# A helical minibinder for a bacterial sigma-70 factor

An arginine on one of the target's helices marked the site, meeting both acidic and aliphatic side chains of the starting binder. The target was a bacterial RNA polymerase sigma factor of the sigma-70 family, and the binder had 80 residues and two helices. Every structure and binding outcome described here was computed rather than measured.

Target sequence: MTTAEYNRCVDAHADGVYRFILKNIGDEERARDIVQESFSRMWEKSGEVSFEKAKSYLFTTAYHNMIDDIRREKRNSRLNEAQFDTLTVNHGFSDLQEVLNAALNTLPEIQRVVITLRDYEGYPYDEIGEITGLSESQVKVYIYRGRVALKNYIGSLDRVI

Starting binder: MSEEEKLKKEAERLVEELKKAIKDYQEAEKKLKESGGDPAAKAEFEKARQALKQAFRNLANAIEKLVNKPDELQKAKGIV

In silico complex, binder last:
């Protein structure tokens, strides 16, 4: 793709990629770093990537960089005591976004990924499959399981109020 | 508008209702504390608490409709 096409891709998708990553890792600085690395990698490959495939390439690259970051953080947590705390329902609900983030954090990683792509960013099933390396049938199953888990979590919150 | 989009819009509306219920719950709790446990303030707090519980149930039900939307289920059954 051309430099102008690259810049159009960045302008069109930077916010969506950032929101996707942030919902899955919950750390703004790490999310910005992952997104920046993903744009740098797309630039390095811009002569090989068509503009028609730039969005898919960007989200796929960001997904893999995010998975690598998550695995690094898990190894670091094993070496150090875990310090990540999410909003607990016992402290009340100071912000709706905190409630939604806590619900997302109950999901297995792949379910959270497909839910954030489908229900928050509005990507079609085939593009989610392309990004994640899953079949369309697998994407639908993981969306189903993720929605069931979210329903169960949110439905249980009435017991702690 | 697709059936899924309609269900997502309903869920978004229920998210806004949940936001209001959280605000009302926090305000009622503050008034109860300021009153030193006045019975009228206790009644208002309990009313706000029940409304918040219902808002969570309503959102969970809206998500369940997304899980069971007819068009996707019929396509999946038709493959088998």
């Amino acid at each position: 793709m051309t430099t102008a096409e690259y810049n159009r891709c960045v302008d069109a998708h930077a916010d969506g990629v950032y929101r996707f990553i942030l919902k899955n890792i919950g750390d703004e600085e790490r999310a910005r770093d992952i997104v920046q690395e993903s744009f740098s990698r797309m630039w390095e490959k811009s002569g090989e990537v068509s503009f028609e495939k730039a969005k898919s390439y960007l989200f796929t690259t960001a997904y893999h960089n995010m998975i690598d970051d998550i695995r690094r953080e898990k190894r670091n947590s094993r070496l150090n005591e875990a310090q990540f705390d999410t909003l607990t329902v016992n402290h009340g609900f100071s912000d709706l976004q905190e409630v939604l983030n806590a619900a997302l954090n109950t999901l297995p990683e792949i379910q959270r990924v497909v839910i954030t792509l489908r229900d928050y960013e509005g990507y079609p099933y085939d593009e989610i499959g392309e990004i994640t390396g899953l079949s369309e049938s697998q994407v639908k199953v993981y969306i189903y399981r993720g929605r069931v888990a979210l329903k169960n979590y949110i439905g249980s919150l009435d017991r702690v109020i | 508008m697709s059936e899924e989009e309609k269900l997502k819009k309903e869920a978004e509306r229920l998210v806004e209702e949940l936001k209001k219920a959280i605000k009302d719950y926090q305000e009622a709790e503050k008034k109860l504390k300021e009153s030193g446990g006045d019975p009228a303030a206790k009644a208002e707090f309990e009313k706000a608490r029940q409304a918040l519980k219902q808002a969570f149930r309503n959102l969970a039900n809206a998500i369940e409709k997304l899980v069971n939307k007819p068009d996707e289920l019929q396509k999946a059954k038709g493959i088998v």

Each variant was made from and compared with the reference, the best design up to that point. All swaps were in the binder, and residues numbered above 80 belong to the target.

## 1. R49M+L52I+F56W

Binder Arg49, Leu52 and Phe56 surrounded the target's terminal Ile161. Arg49 hydrogen-bonded to its backbone, and Phe56 also touched Phe93 and Leu157. For R49M+L52I+F56W, the model expected binding to fall. No reliable complex emerged. The loss of arginine's hydrogen-bonding group or the bulk of tryptophan could have been responsible, but the swaps were not separated.

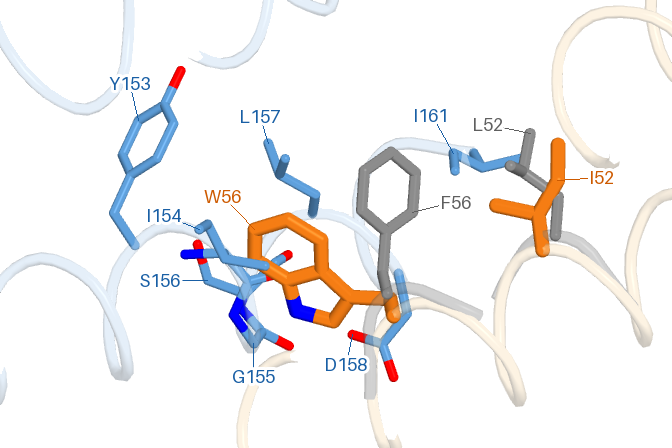
F56W and L52I are overlaid on the reference pose near target Leu157 and Ile161, with old side chains gray, new ones orange and target residues blue. Throughout, dashed lines are the polar contacts of just the one model drawn; the text goes by what most predictions agree on, which may be fewer bonds.

## 2. Q74M

Gln74, late in the binder's second helix, had no consistent target contact. In the prediction, Q74M seemed not to matter for binding. Methionine reached Tyr144, and binder Gln26 gained contact with Ser94, but these additions apparently offered little. The swap was not kept.

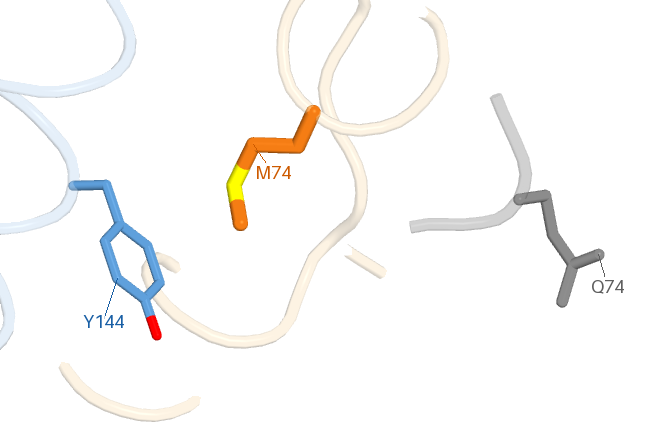
Q74M is shown beside target Tyr144, with the reference overlaid on the variant's pose.

## 3. L66E

Binder Leu66 rested against Arg147. With L66E, the binder was predicted to bind less readily, and its placement became uncertain. Although glutamate can pair with arginine, this position may need nonpolar packing along the arginine's hydrocarbon stem.

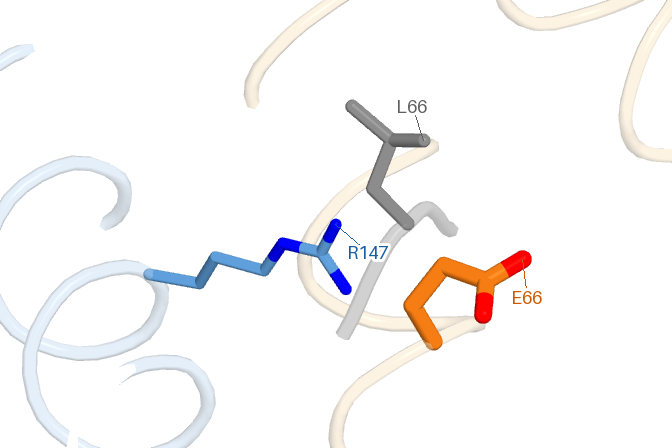
L66E is shown beside target Arg147.

## 4. F56I+A60W+V67L

Binder Phe56 touched Phe93, Leu157 and Ile161, Ala60 faced Ile154, and Val67 lay among Tyr144, Arg147 and Val148. The F56I+A60W+V67L form was modelled as gripping less tightly. Its contacts could not be assigned. Tryptophan in an alanine's space plausibly crowded the interface, though either other swap could have contributed.

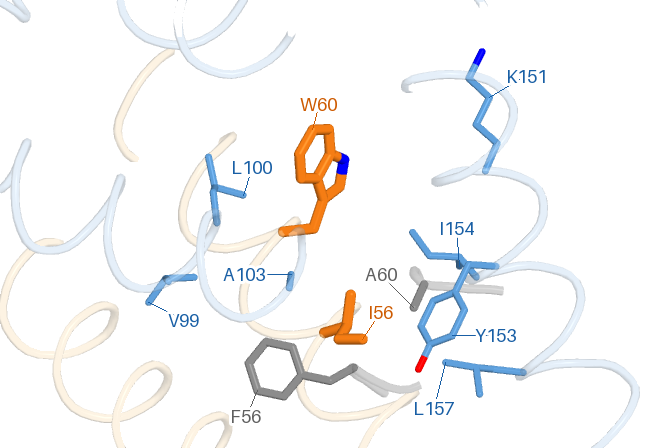
F56I and A60W appear near target Lys151, Ile154 and Leu157.

## 5. L59Y

Binder Leu59 also lay against Ile154. When introduced, L59Y impaired predicted binding and left no dependable pose. A larger ring with a polar tip probably suited this aliphatic contact poorly.

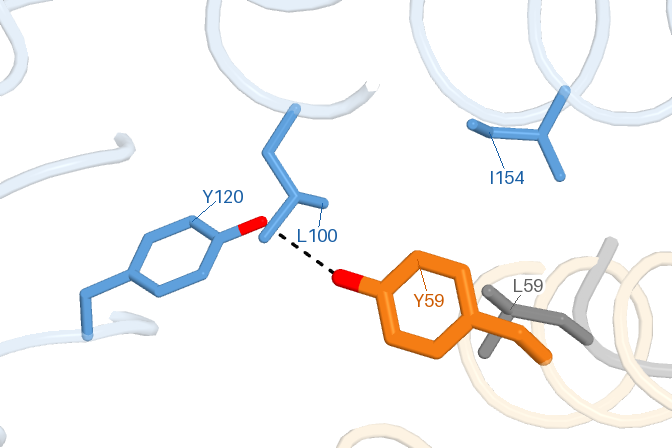
L59Y is drawn with target Leu100, Tyr120 and Ile154.

## 6. K53H

Binder Lys53 stretched along Asp158 and Ile161 and hydrogen-bonded to the Asp158 backbone. K53H weakened computed binding, and the binder could not be placed reliably. Histidine, shorter and mostly neutral, may have been unable to reproduce that bond.

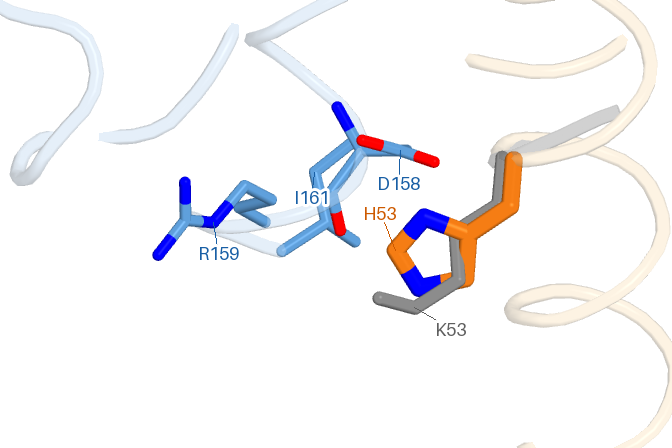
K53H is overlaid on the reference pose near target Asp158, Arg159 and Ile161.

## 7. L66Y

Here tyrosine replaced binder Leu66, the neighbor of Arg147. For L66Y, binding was expected to fall. The model gave no trustworthy arrangement. Together with L66E, this suggested that leucine's shape and nonpolar surface mattered more than a possible salt bridge or ring stack with the arginine.

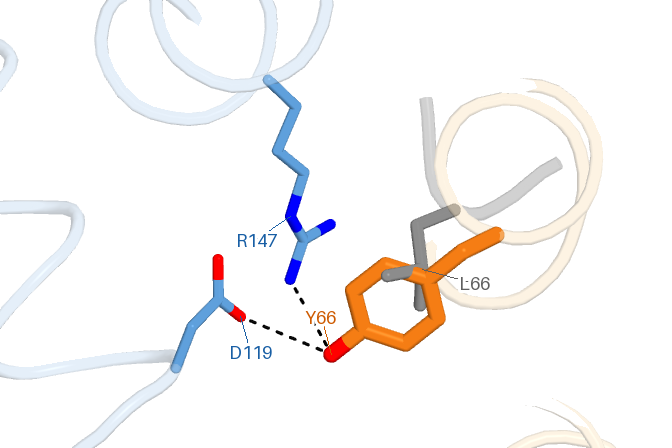
L66Y appears with target Asp119 and Arg147.

## 8. L52V+K53R+F56I

Binder Leu52, Lys53 and Phe56 all touched Ile161, with Lys53 also contacting Asp158 and Phe56 reaching Phe93 and Leu157. L52V+K53R+F56I seemed to hurt modelled binding, so the starting design remained the reference. The new contacts were unresolved. Two smaller, beta-branched residues may have left gaps and destabilized the helix, although arginine's share was unknown.

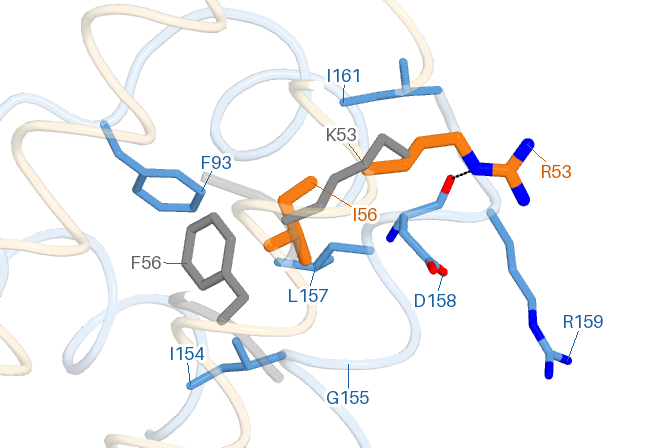
F56I and K53R are shown among target Phe93, Leu157, Asp158 and Ile161.

## 9. D71L

Binder Asp71 made no lasting contact with the target. With D71L, the binder was predicted to bind more readily, and this variant became the reference. Leucine settled against Val141 and Tyr144, while binder Pro70 gained contacts with Tyr125 and Lys140, and Gln26 with Ser94. A nonpolar, helix-favoring side chain probably extended the interface over a patch that aspartate could not use.

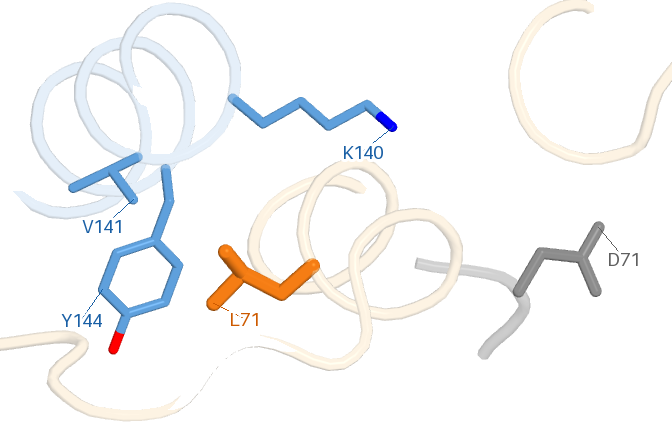
D71L is shown near target Lys140, Val141 and Tyr144, with the earlier binder overlaid on the variant's pose.

## 10. Y25L+R49Y+A60N

In this reference, binder Tyr25 had no persistent contact, Arg49 packed against Ile161 and bonded to its backbone, and Ala60 met Ile154. The Y25L+R49Y+A60N form was computed to grip far less tightly, with no clear docking position. Polar asparagine beside Ile154 and the removal of Arg49 were both plausible causes, and neither was tested alone.

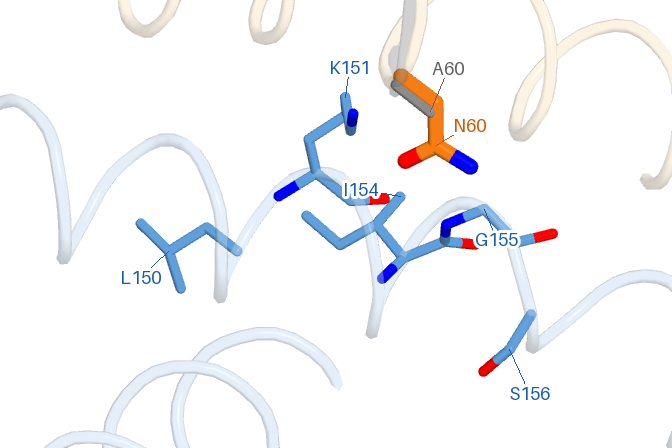
A60N is overlaid on the reference pose near target Lys151, Ile154 and Gly155.

## 11. Q74M

With Leu71 in place, binder Gln74 now touched Ser137 and Lys140. Introduced here, Q74M greatly impaired predicted binding. No reliable structure was available to explain why a previously neutral swap had become costly, but its effect evidently depended on the surrounding sequence.

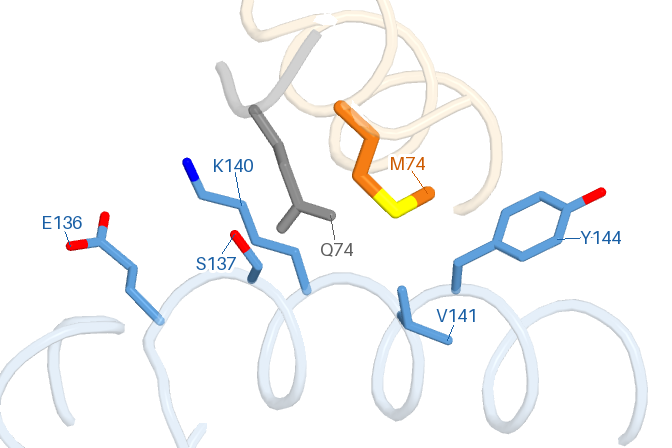
Q74M is drawn with target Ser137, Lys140, Val141 and Tyr144.

## 12. Q26K

Gln26, on the binder's first helix, hydrogen-bonded to the loop backbone at Phe93 and Ser94 and leaned on Ser94. Q26K strengthened computed binding and was carried forward with D71L. Lysine kept the Ser94 packing, while binder Gln74 loosened from Lys140 and binder Lys8 approached the like-charged Arg147. These contacts did not explain the gain.

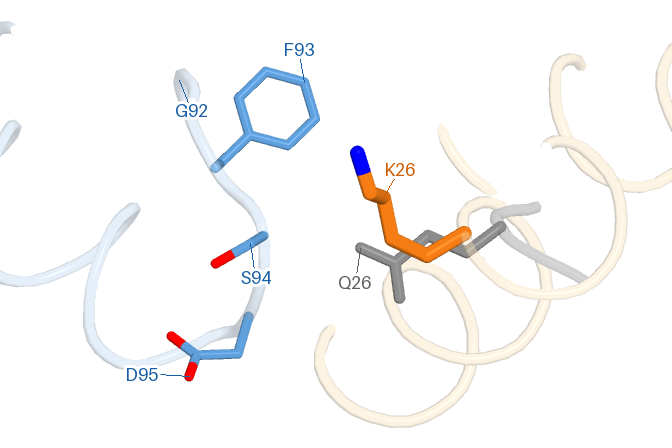
Q26K appears beside target Phe93, Ser94 and Asp95.

## 13. P70K

Binder Pro70 sat against Tyr125, Lys140 and Ile143. For P70K, the model expected binding to fall sharply and found no convincing pose. A long, positive side chain was probably unwelcome so near the target's Lys140 and Arg147.

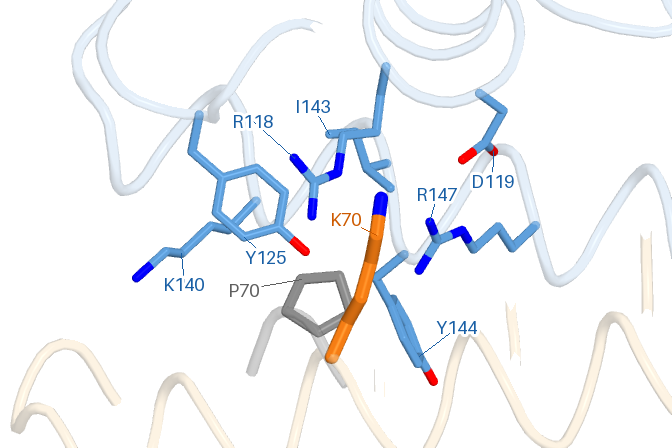
P70K is overlaid on the reference pose near target Tyr125, Lys140, Ile143 and Arg147.

## 14. R57K+L59I+L66Y

Binder Arg57 formed a salt bridge with Asp158, Leu59 touched Ile154, and Leu66 met Arg147 through packing and a backbone hydrogen bond. R57K+L59I+L66Y seemed to hurt predicted binding severely, leaving the interface undefined. L66Y was a likely contributor, having been unfavorable alone, but the two conservative swaps could not be cleared.

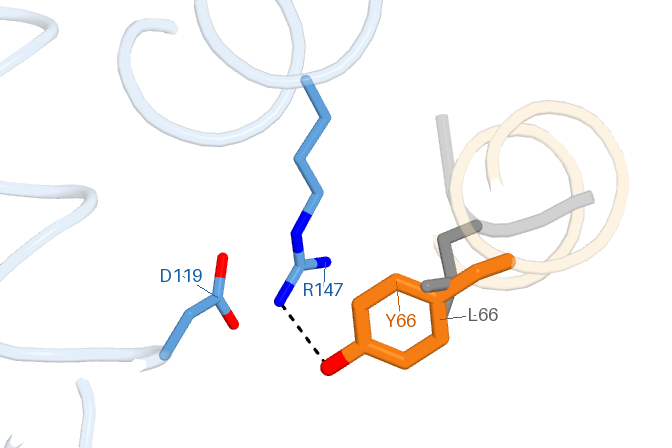
L66Y is shown next to target Asp119 and Arg147.

## 15. I63V

Binder Ile63 nestled among Arg147, Leu150 and Lys151. With I63V, the binder was predicted to bind far less readily and had no settled position. Valine is only one carbon smaller, which suggested that this central space had to be filled closely.

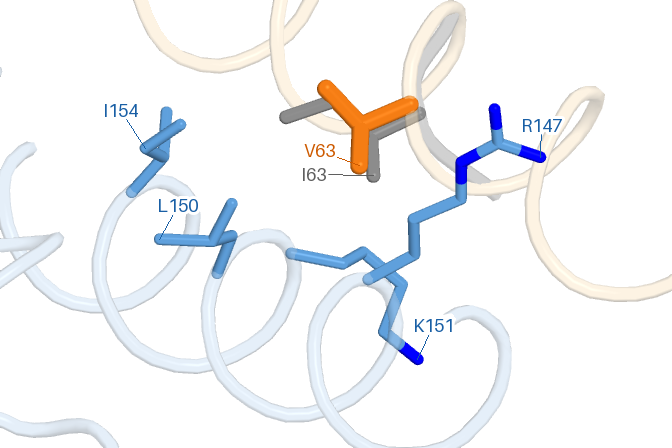
I63V is drawn among target Arg147, Leu150, Lys151 and Ile154.

## 16. K69F+P70D+Q74M

Binder Lys69 grazed Arg147, Pro70 contacted Tyr125, Lys140 and Ile143, and Gln74 only brushed Ser137 and Lys140. The K69F+P70D+Q74M form was modelled as gripping more tightly and became the reference.

Asp70 lay against Tyr144 and formed a salt bridge with Arg147, Met74 covered Lys140, Val141 and Tyr144, and Phe69 just reached Tyr125. Elsewhere, binder Leu73 gained packing with Tyr125 and Lys8 with Asp119, although Glu4 drew near the like-charged Asp119. Binder Glu64 lost its salt bridge to Lys151, and Leu66 its backbone bond to Arg147.

An acid at position 70 plausibly complemented the basic surface, consistent with the opposite outcome for lysine. Replacing proline may also have let the helix present Met74 differently. No single swap could be credited.

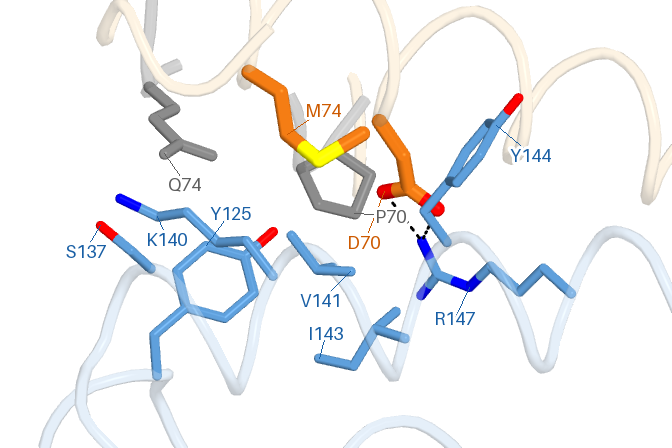
P70D and Q74M appear with target Lys140, Val141, Tyr144 and Arg147.

## 17. K77L

Binder Lys77 made only glancing contact with Lys140. When introduced, K77L had essentially no effect on predicted binding and was not kept. Leucine packed against Lys140, but binder Ile79 lost its contact there and Leu52 lost Phe93, so the changes may have cancelled.

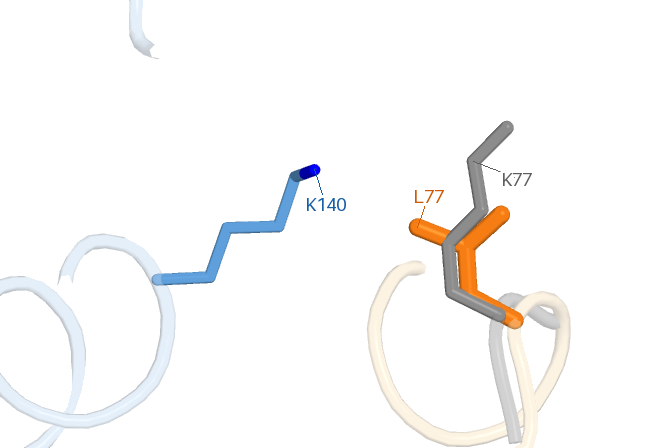
K77L is shown beside target Lys140.

## The resulting design

The best design was variant 16, which carried Q26K+K69F+P70D+D71L+Q74M. It ranked far above the start in predicted binding, and its interface was modelled with confidence.

Final binder: MSEEEKLKKEAERLVEELKKAIKDYKEAEKKLKESGGDPAAKAEFEKARQALKQAFRNLANAIEKLVNFDLELMKAKGIV

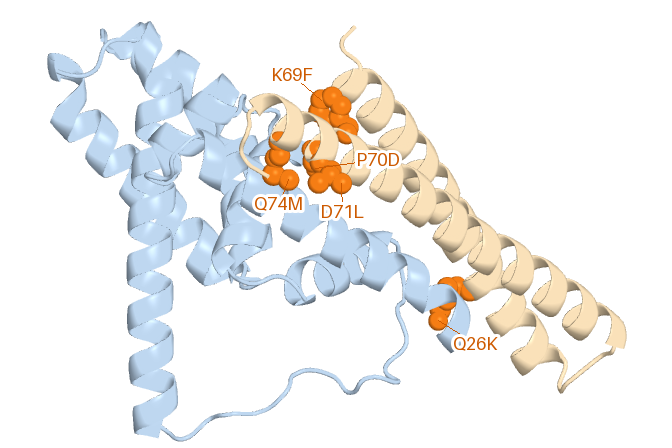
The whole final complex is shown with the target pale blue, the binder pale orange and side chains that differ from the start as orange spheres.

## What this target wants from a binder

The predictions favored a closely fitted nonpolar stripe on the binder's second helix: Leu52 and Phe56 against Phe93 and Ile161, Leu59 and a small Ala60 against Ile154, and Ile63, Leu66 and Val67 around Arg147. Long basic side chains at binder positions 49, 53 and 57 held the target's end at Asp158 and Ile161. On the first helix, Val15, Leu18 and Ile22 covered Leu96, Glu4 paired with Arg118 and Arg147, and Lys8 paired with Asp119. Lysine was preferred to glutamine at position 26 and bonded to the Phe93 backbone in the final model.

The predictions also favored extending the interface toward Tyr144 with leucine at position 71 and with Phe69, Asp70 and Met74 as a set, since Met74 alone was neutral or harmful. They argued against shrinking Ile63, placing tyrosine at 59 or 66, and introducing glutamate at 66, histidine at 53 or lysine at 70. Every combination that replaced Phe56 or enlarged Ala60 also fared worse, although those positions were never tested singly.